Nanobody designs against GldD

The target is the bacterial gliding motility lipoprotein GldD: MRSLQSFLIGICFVGAFSSTSCERASIYPKPSAYFAHNFETPFFKTYENDFIRLPLNDRVQIKSSTKNSVEVYYPELKASLFLNYSPMELPLETLKLGMDRKLSEHNKKASAIVAFPYESPSENKKGVLYEIQGDAASAAQFYMSDGSSHFLSGALYFNTKPYYDSIYPSAQYIIRDVRTIMDQLEWKDAK

The starting nanobody, numbered sequentially like the target, is: QVQLQESGGGLVMTGGSLRLSCAVSGRTSNILAYAWFRQAPGKEREFVSGMLWEGVLTYSADSVKDRFTISRDKTKNTVYLQMNSLKPEDTAVYYCAAARVGILSPKSSPRNFDYWGQGTQVTVSS

Predicted complex (target, then binder):
């Protein structure tokens, strides 16, 4: 059970090909003694509320929650992933425009925004992951929807505002968790 | 897949205006970006203006940002480039492009785009 190569071929190939121009990650290489250095595959535990079921890293804390939202805190990385669920009372196209406006408002200092589509019709899931590079307010944002009933959005923020290069390894670690969330997300009946 | 067809090029005098159109056909549900590129003789193809998604988030190259506007008409499946205050330096073949992975950056590259039109010539005379 030690074959690392069997995981190389699928989705990462396309993503890696698209991000071959991300030399920005090395602009300001700085060591950080307080980052979690363990980039091994994390263990995940199931998070569930009335609307959704999804995997969370077993090292996170639920820092706050409401009926429809949860703040997922990474204490070792000093970062929060804010998740918000909405039952769809507006067309998906309207919700997507709202997402675009939030991206524009919150990320004026971004040097690049890269949008990765996700689609699994058999699982009633589609969405987009935005990786945000540079001195933006957020390092990543995403949404997932079934197109008709469910809308889940998320945004990644770091609790202190150090320079971007010092948070890049931590941002990439959490973005990997976000991809796992998007891949394993399940909608629950709203009954 | 996706097909792109530019139109609206031609000869225009310095200071004039021109609107390029890009008719989009095929399966567009997974397209996250549209852009215009241009190529002058002997030069590399360069980014002009682009949009993500629904056309709200746009970016234009510094040389054109106050003069050129990208837009989209979803009813007609058409992407536009409105070009105002044209200069001789704007003379080029203009290409419409589309991508499944959207990138808006000053470093947008032709390699980031999956689908291309044939190009339309714009010539700006003095």
């Amino acid at each position: 059970m030690r074959s690392l190569q069997s995981f190389l071929i699928g989705i990462c190939f396309v993503g890696a090909f698209s991000s071959t121009s991300c030399e920005r990650a090395s602009i300001y290489p700085k060591p950080s003694a307080y980052f979690a250095h363990n980039f091994e595959t994390p263990f995940f535990k199931t998070y569930e509320n009335d609307f959704i079921r999804l995997p969370l890293n077993d090292r996170v804390q639920i820092k706050s929650s409401t009926k429809n939202s949860v703040e997922v805190y990474y204490p070792e990385l000093k970062a929060s992933l804010f998740l918000n669920y909405s039952p769809m009372e507006l067309p998906l196209e309207t919700l997507k425009l709202g997402m675009d406006r939030k991206l524009s408002e919150h990320n004026k200092k971004a040097s690049a925004i890269v949008a990765f589509p996700y689609e699994s019709p058999s699982e009633n899931k589609k969405g987009v992951l935005y990786e945000i590079q540079g001195d933006a307010a957020s390092a990543a944002q995403f949404y997932m929807s079934d197109g008709s009933s469910h809308f889940l959005s998320g945004a990644l923020y770091f609790n202190t505002k150090p320079y971007y290069d010092s948070i890049y390894p931590s941002a990439q670690y959490i973005i990997r968790d976000v991809r796992t969330i998007m891949d394993q997300l399940e909608w629950k009946d709203a009954k | 897949q996706v097909q792109l067809q530019e139109s609206g090029g031609g000869l225009v005098m310095t200071g004039g205006s021109l609107r390029l159109s890009c008719a989009v056909s095929g399966r567009t549900s997974n397209i996250l970006a549209y852009a215009w590129f241009r190529q002058a003789p002997g030069k590399e193809r360069e980014f002009v203006s682009g949009m993500l998604w629904e056309g709200v988030l746009t970016y234009s190259a510094d040389s054109v940002k106050d003069r050129f506007t990208i837009s989209r008409d979803k009813t007609k499946n058409t992407v536009y480039l409105q070009m105002n205050s044209l200069k001789p330096e704007d003379t080029a073949v203009y290409y419409c492009a589309a991508a499944r992975v959207g990138i808006l950056s000053p470093k947008s590259s032709p390699r980031n785009f999956d689908y291309w039109g044939q190009g339309t010539q714009v010539t700006v005379s003095s």

All structures and outcomes here are computed, and every verdict on binding rests on a prediction of the interface, not a measurement.

1. Q: The binder's Gly102, in CDR3, forms a backbone hydrogen bond with the target's Ala115. What does mutating glycine 102 to tryptophan do? A: The design underperforms the starting nanobody in silico. It cannot be placed reliably on the target, perhaps because a large ring obstructs the close approach of the two backbones.

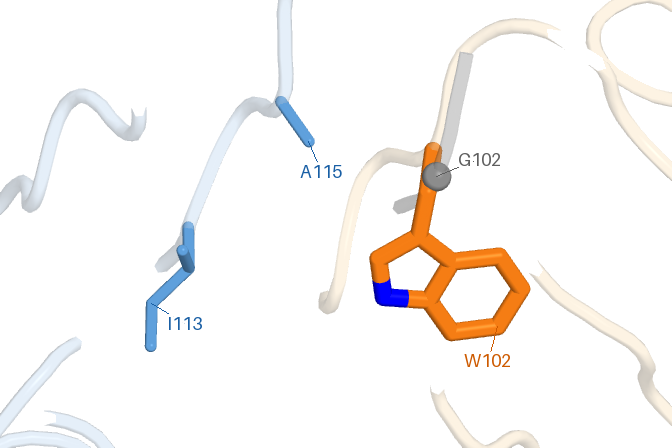
Glycine 102 to tryptophan near Ile113 and Ala115, with the old residue gray, the new one orange and target residues blue. The close-ups each come from a single predicted structure, whose polar contacts are dashed; the text follows the consensus of the predictions, so the two can differ.

2. Q: In CDR3, Gly102 bonds to the target's Ala115, Ile103 touches its Val114, and Ser105 its Ala112. What about glycine 102 to tyrosine, isoleucine 103 to valine and serine 105 to lysine together? A: This design comes out behind in the prediction, with an uncertain binding position. Bulk at 102 is a suspect, but the mutations cannot be separated.

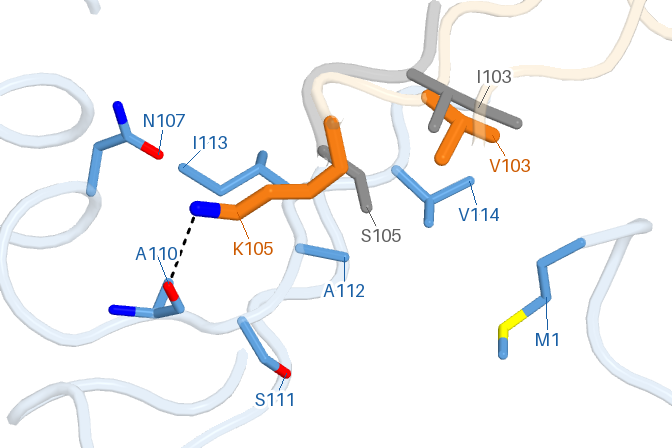
Serine 105 to lysine and isoleucine 103 to valine, near the target's Ala112, Ile113 and Val114.

3. Q: The binder's Gly102 and Leu104 form backbone hydrogen bonds with the target's Ala115 and Ile113, while Asn112, also in CDR3, has no steady contact. How do glycine 102 to tyrosine, leucine 104 to proline and asparagine 112 to leucine fare? A: Together they underperform in silico, and no dependable complex emerges. Proline lacks a backbone NH and could disrupt the strand pairing, though any of the three may contribute.

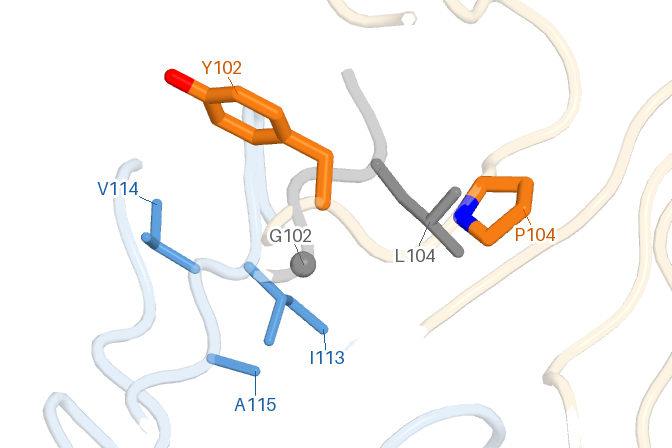
Glycine 102 to tyrosine and leucine 104 to proline, beside the target's Ile113, Val114 and Ala115.

4. Q: The binder's Ser105 rests against the target's Ala112. What follows from serine 105 to tryptophan? A: The prediction puts it behind, leaving its placement unresolved. This end of the target strand may lack room for a long or bulky side chain.

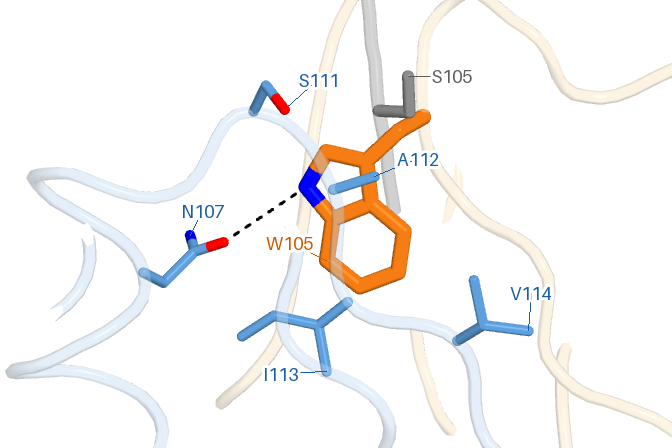
Serine 105 to tryptophan, near the target's Ser111, Ala112 and Ile113.

5. Q: With the binder's Gly102 bonded to the target's Ala115 backbone, how does glycine 102 to phenylalanine compare? A: It underperforms in silico, without a trustworthy docking, so the starting nanobody remains the current lead. Every aromatic tried here has lost, suggesting a need for glycine's small size or flexibility.

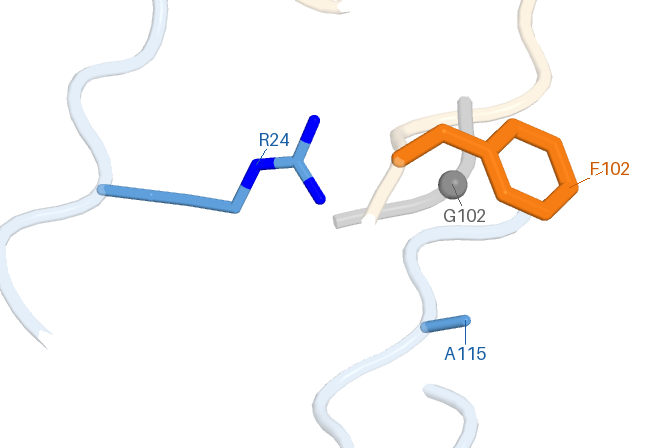
Glycine 102 to phenylalanine, with the target's Arg24 and Ala115.

6. Q: The binder's Glu54, in CDR2, touches and forms a salt bridge with the target's Lys96, but lies near its like-charged Glu93. What does glutamate 54 to proline do? A: It comes out far ahead in the prediction and becomes the current lead. Pro54 nestles against Glu93, Lys96 and Leu97 on the target's helix. Removing charge repulsion and stiffening the loop probably outweigh the lost salt bridge.

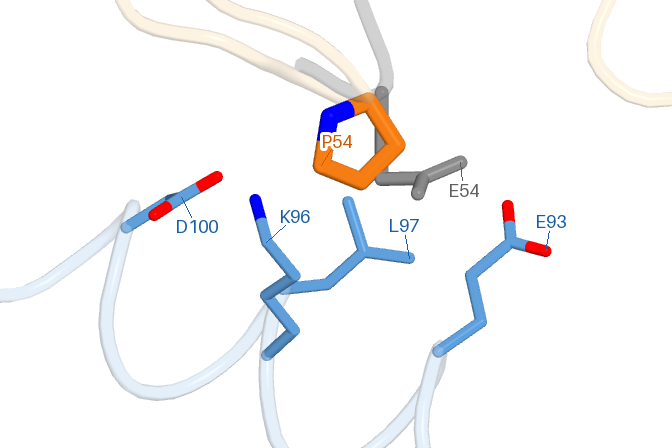
Glutamate 54 to proline, with the target's Glu93, Lys96, Leu97 and Asp100.

7. Q: The binder's Asn30, in CDR1, hydrogen-bonds to the target's Glu119. In CDR2, Leu52 touches the target's Ile113, Ala115 and Tyr130, and Val56 its Asp100 and Arg101. What about asparagine 30 to glycine, leucine 52 to glycine and valine 56 to leucine? A: The design falls far behind the current lead in the prediction and has no reliable placement. The glycines remove a hydrogen-bonding group and a nonpolar anchor, plausible costs that this combination cannot isolate.

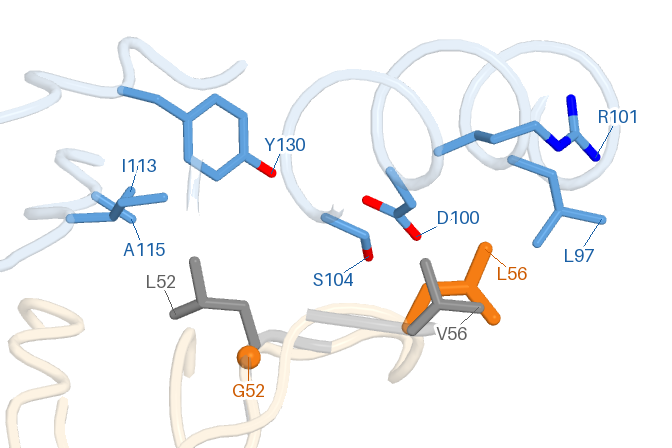
Valine 56 to leucine and leucine 52 to glycine, near the target's Asp100, Arg101, Ile113, Ala115 and Tyr130.

8. Q: The binder's Leu57, in CDR2, lies against Asp100, Leu103 and Ser104 of the target's helix. How does leucine 57 to isoleucine perform? A: It outperforms the current lead in silico and replaces it. Ile57 keeps the first two contacts and trades Ser104 for the target's Ile113, while the binder's framework Lys74 gains a salt bridge with the target's Glu93. Earlier branching may fit the nonpolar gap between helix and strand better.

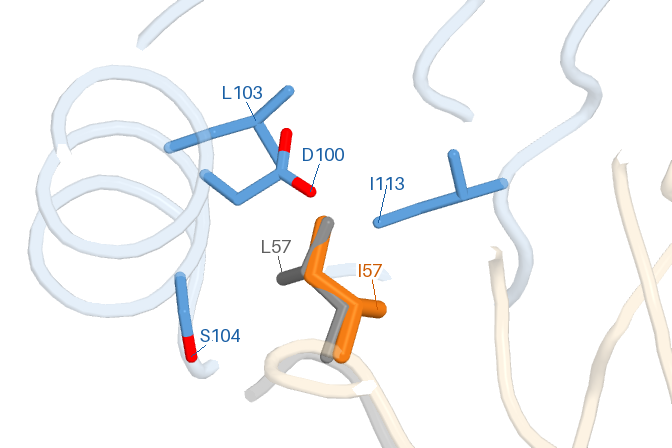
Leucine 57 to isoleucine, with the target's Asp100, Leu103, Ser104 and Ile113.

9. Q: The binder's Asn112 has no steady partner on the target. What happens with asparagine 112 to glutamine? A: The design underperforms by a wide margin in silico. Gln112 also lacks a steady partner, and the binder's Lys74 loses its contact and salt bridge with the target's Glu93. Any effect is presumably indirect.

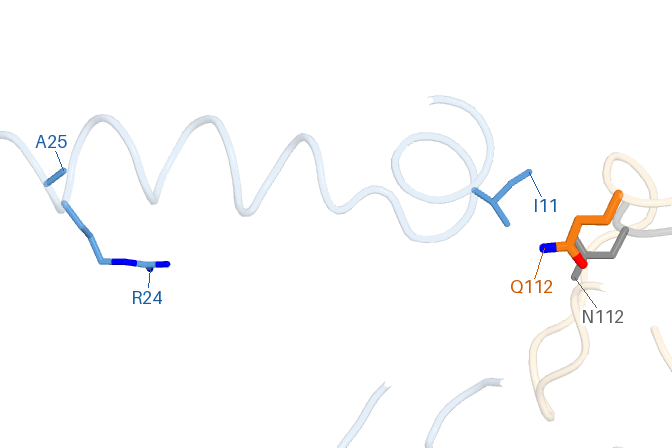
Asparagine 112 to glutamine, with the target's Ile11, Arg24 and Ala25.

10. Q: The binder's Val101, in CDR3, touches the target's Phe116. What is the effect of valine 101 to glutamate? A: It comes out far behind in the prediction. Glu101 meets the target's Pro117 instead and the nanobody shifts, with its Leu32 leaving the target's Ala115 and Phe116, and its Leu52 leaving Ile113. In this background, the mutation seems to unsettle neighboring nonpolar contacts.

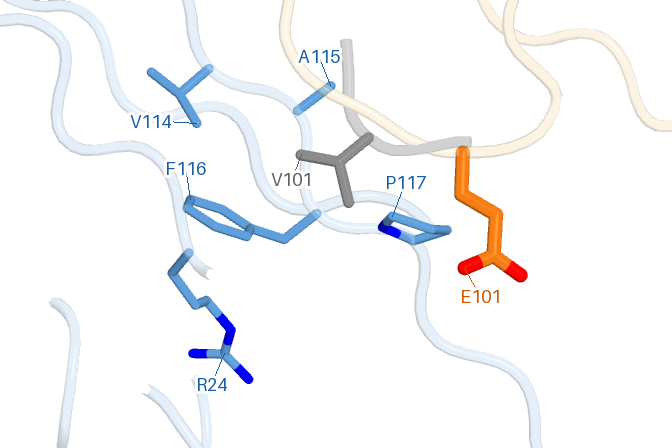
Valine 101 to glutamate, near the target's Ala115, Phe116 and Pro117.

11. Q: The binder's Ile57 touches the target's Asp100, Leu103 and Ile113, its Val101 touches Phe116, and its Asn112 has no steady contact. How do isoleucine 57 to threonine, valine 101 to glutamate and asparagine 112 to glutamine fare? A: They greatly underperform in silico, giving no credible complex. Smaller, polar threonine may fill the nonpolar gap poorly, but both other mutations also lose alone.

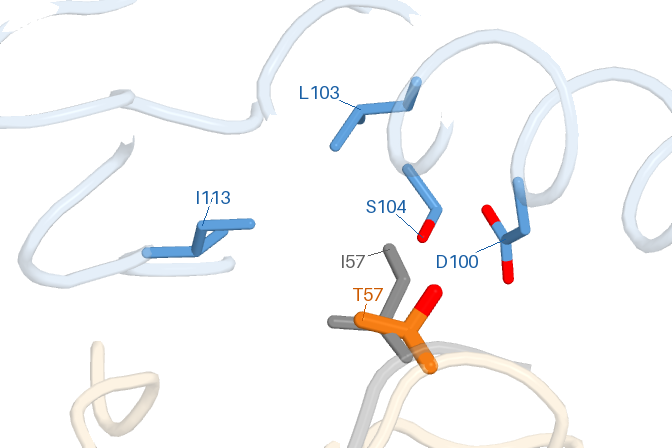
Isoleucine 57 to threonine, overlaid on the earlier design's pose, with the target's Asp100, Leu103, Ser104 and Ile113.

12. Q: The binder's Ala33, in CDR1, and Asn112 have no steady contacts, while its Val101 touches the target's Phe116. What about alanine 33 to isoleucine, valine 101 to glutamate and asparagine 112 to glutamine? A: The design comes out ahead in the prediction, and all three mutations enter the current lead. Glu101 touches the target's Pro117, while Ile33 and Gln112 have no steady partners. The binder's Trp53 and Pro54 gain contacts with the target's Leu92 and Glu93 respectively, and its Leu32 loses Phe116. Ile33 might reshape the loops to accommodate two mutations that lose alone, but it is never tested by itself.

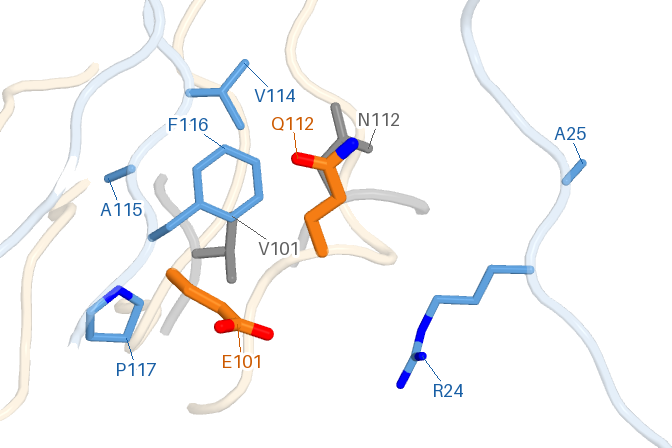
Valine 101 to glutamate and asparagine 112 to glutamine, with the target's Arg24, Ala25, Phe116 and Pro117.

13. Q: The binder's Leu52 now rests against the target's Tyr130. What does leucine 52 to glutamine do? A: The prediction places it far behind, with its position on the target in doubt. Given the earlier design with glycine here, this spot probably needs a substantial nonpolar side chain.

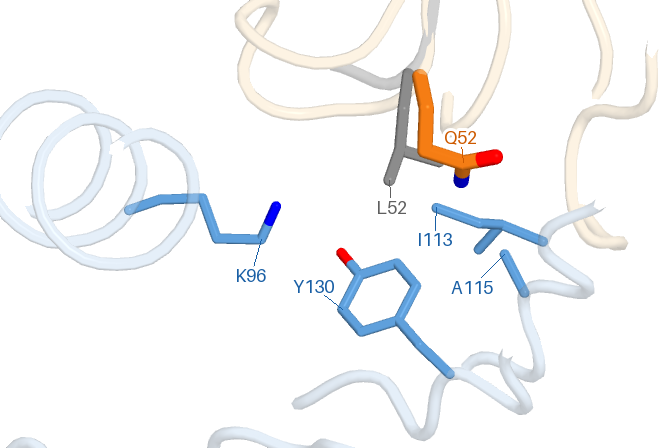
Leucine 52 to glutamine, overlaid on the earlier design's pose, with the target's Lys96, Ile113, Ala115 and Tyr130.

14. Q: The binder's Glu101 touches the target's Pro117. How does glutamate 101 to proline compare? A: It underperforms heavily in silico. Pro101 keeps that contact, so the contacts do not explain the drop. Proline may constrain the backbone just before the strand pairing.

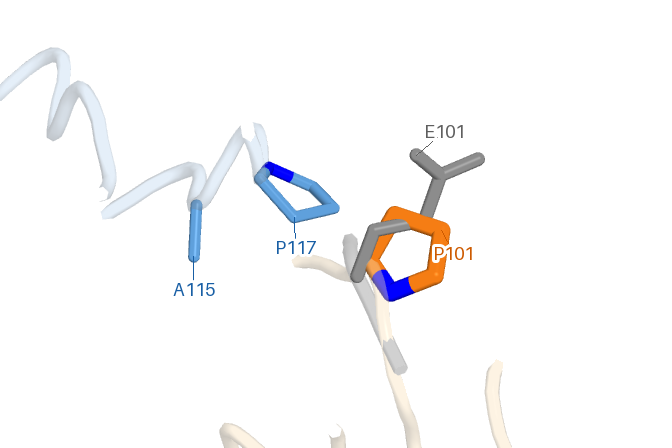
Glutamate 101 to proline, with the target's Ala115 and Pro117.

15. Q: The binder's Leu104 forms a backbone hydrogen bond with the target's Ile113. What follows from leucine 104 to tryptophan? A: The design comes out far behind in the prediction. Trp104 keeps the bond and also presses against Ile113, but the binder's Ile57 and Tyr59 lose that residue, and its Trp53 loses the target's Leu92. The large ring probably crowds CDR2 away.

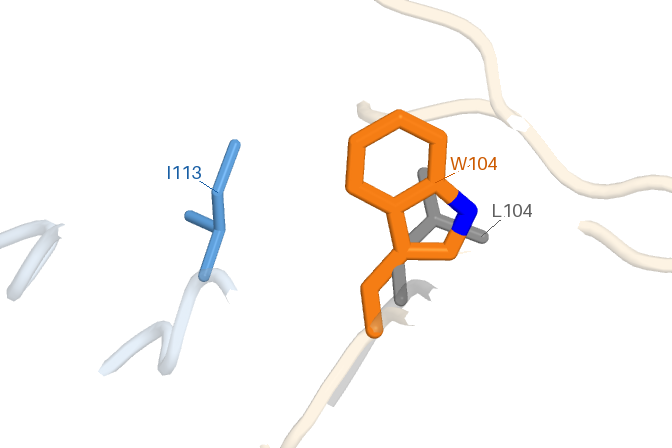
Leucine 104 to tryptophan, with the target's Ile113.

16. Q: The binder's Trp53, in CDR2, lies against the target's Leu92, Glu93 and Lys96, and its backbone hydrogen-bonds to Lys96. What about tryptophan 53 to histidine? A: It underperforms in silico, and the current lead stands. His53 only grazes the target's Glu93, Lys96 and Asp100, and the binder's Pro54 loses Lys96. The smaller, more polar ring likely covers too little of the helix.

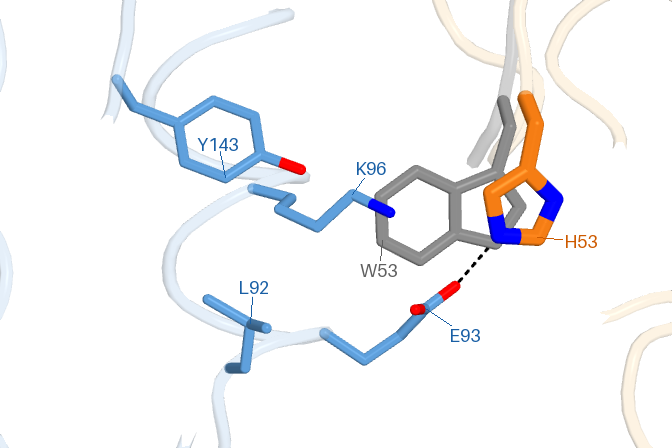
Tryptophan 53 to histidine, with the target's Leu92, Glu93, Lys96 and Tyr143.

Design 12 is the best overall, far ahead of the start in the prediction and with a confidently modelled interface. It carries alanine 33 to isoleucine, glutamate 54 to proline, leucine 57 to isoleucine, valine 101 to glutamate and asparagine 112 to glutamine.

Its sequence is: QVQLQESGGGLVMTGGSLRLSCAVSGRTSNILIYAWFRQAPGKEREFVSGMLWPGVITYSADSVKDRFTISRDKTKNTVYLQMNSLKPEDTAVYYCAAAREGILSPKSSPRQFDYWGQGTQVTVSS

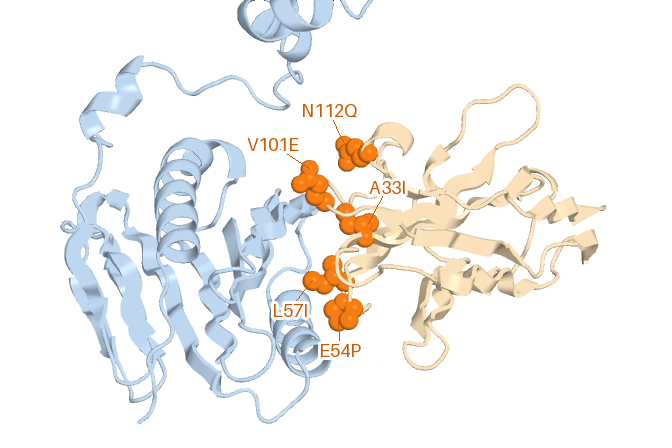
The final complex, with the target pale blue, the binder pale orange and side chains that differ from the start as orange spheres.

The predictions favor a binder that holds both the target's strand from Ala112 to Pro117 and its helix from Leu92 to Ser104. Along the strand, they favor backbone hydrogen bonds from the binder's Gly102 and Leu104, with a small Ser105. Aromatics at 102, tryptophan at 104 or 105, and proline at 101 all lose.

Against the helix, they favor the binder's broad Trp53 and an uncharged Pro54, leaving the target's Glu93 to framework Arg72 and Lys74. They also favor nonpolar side chains at binder positions 52 and 57, with leucine meeting the target's Tyr130 and isoleucine spanning its Leu103 and Ile113. The binder's Glu101 and Gln112 are favored only together with Ile33, so neither should be borrowed alone.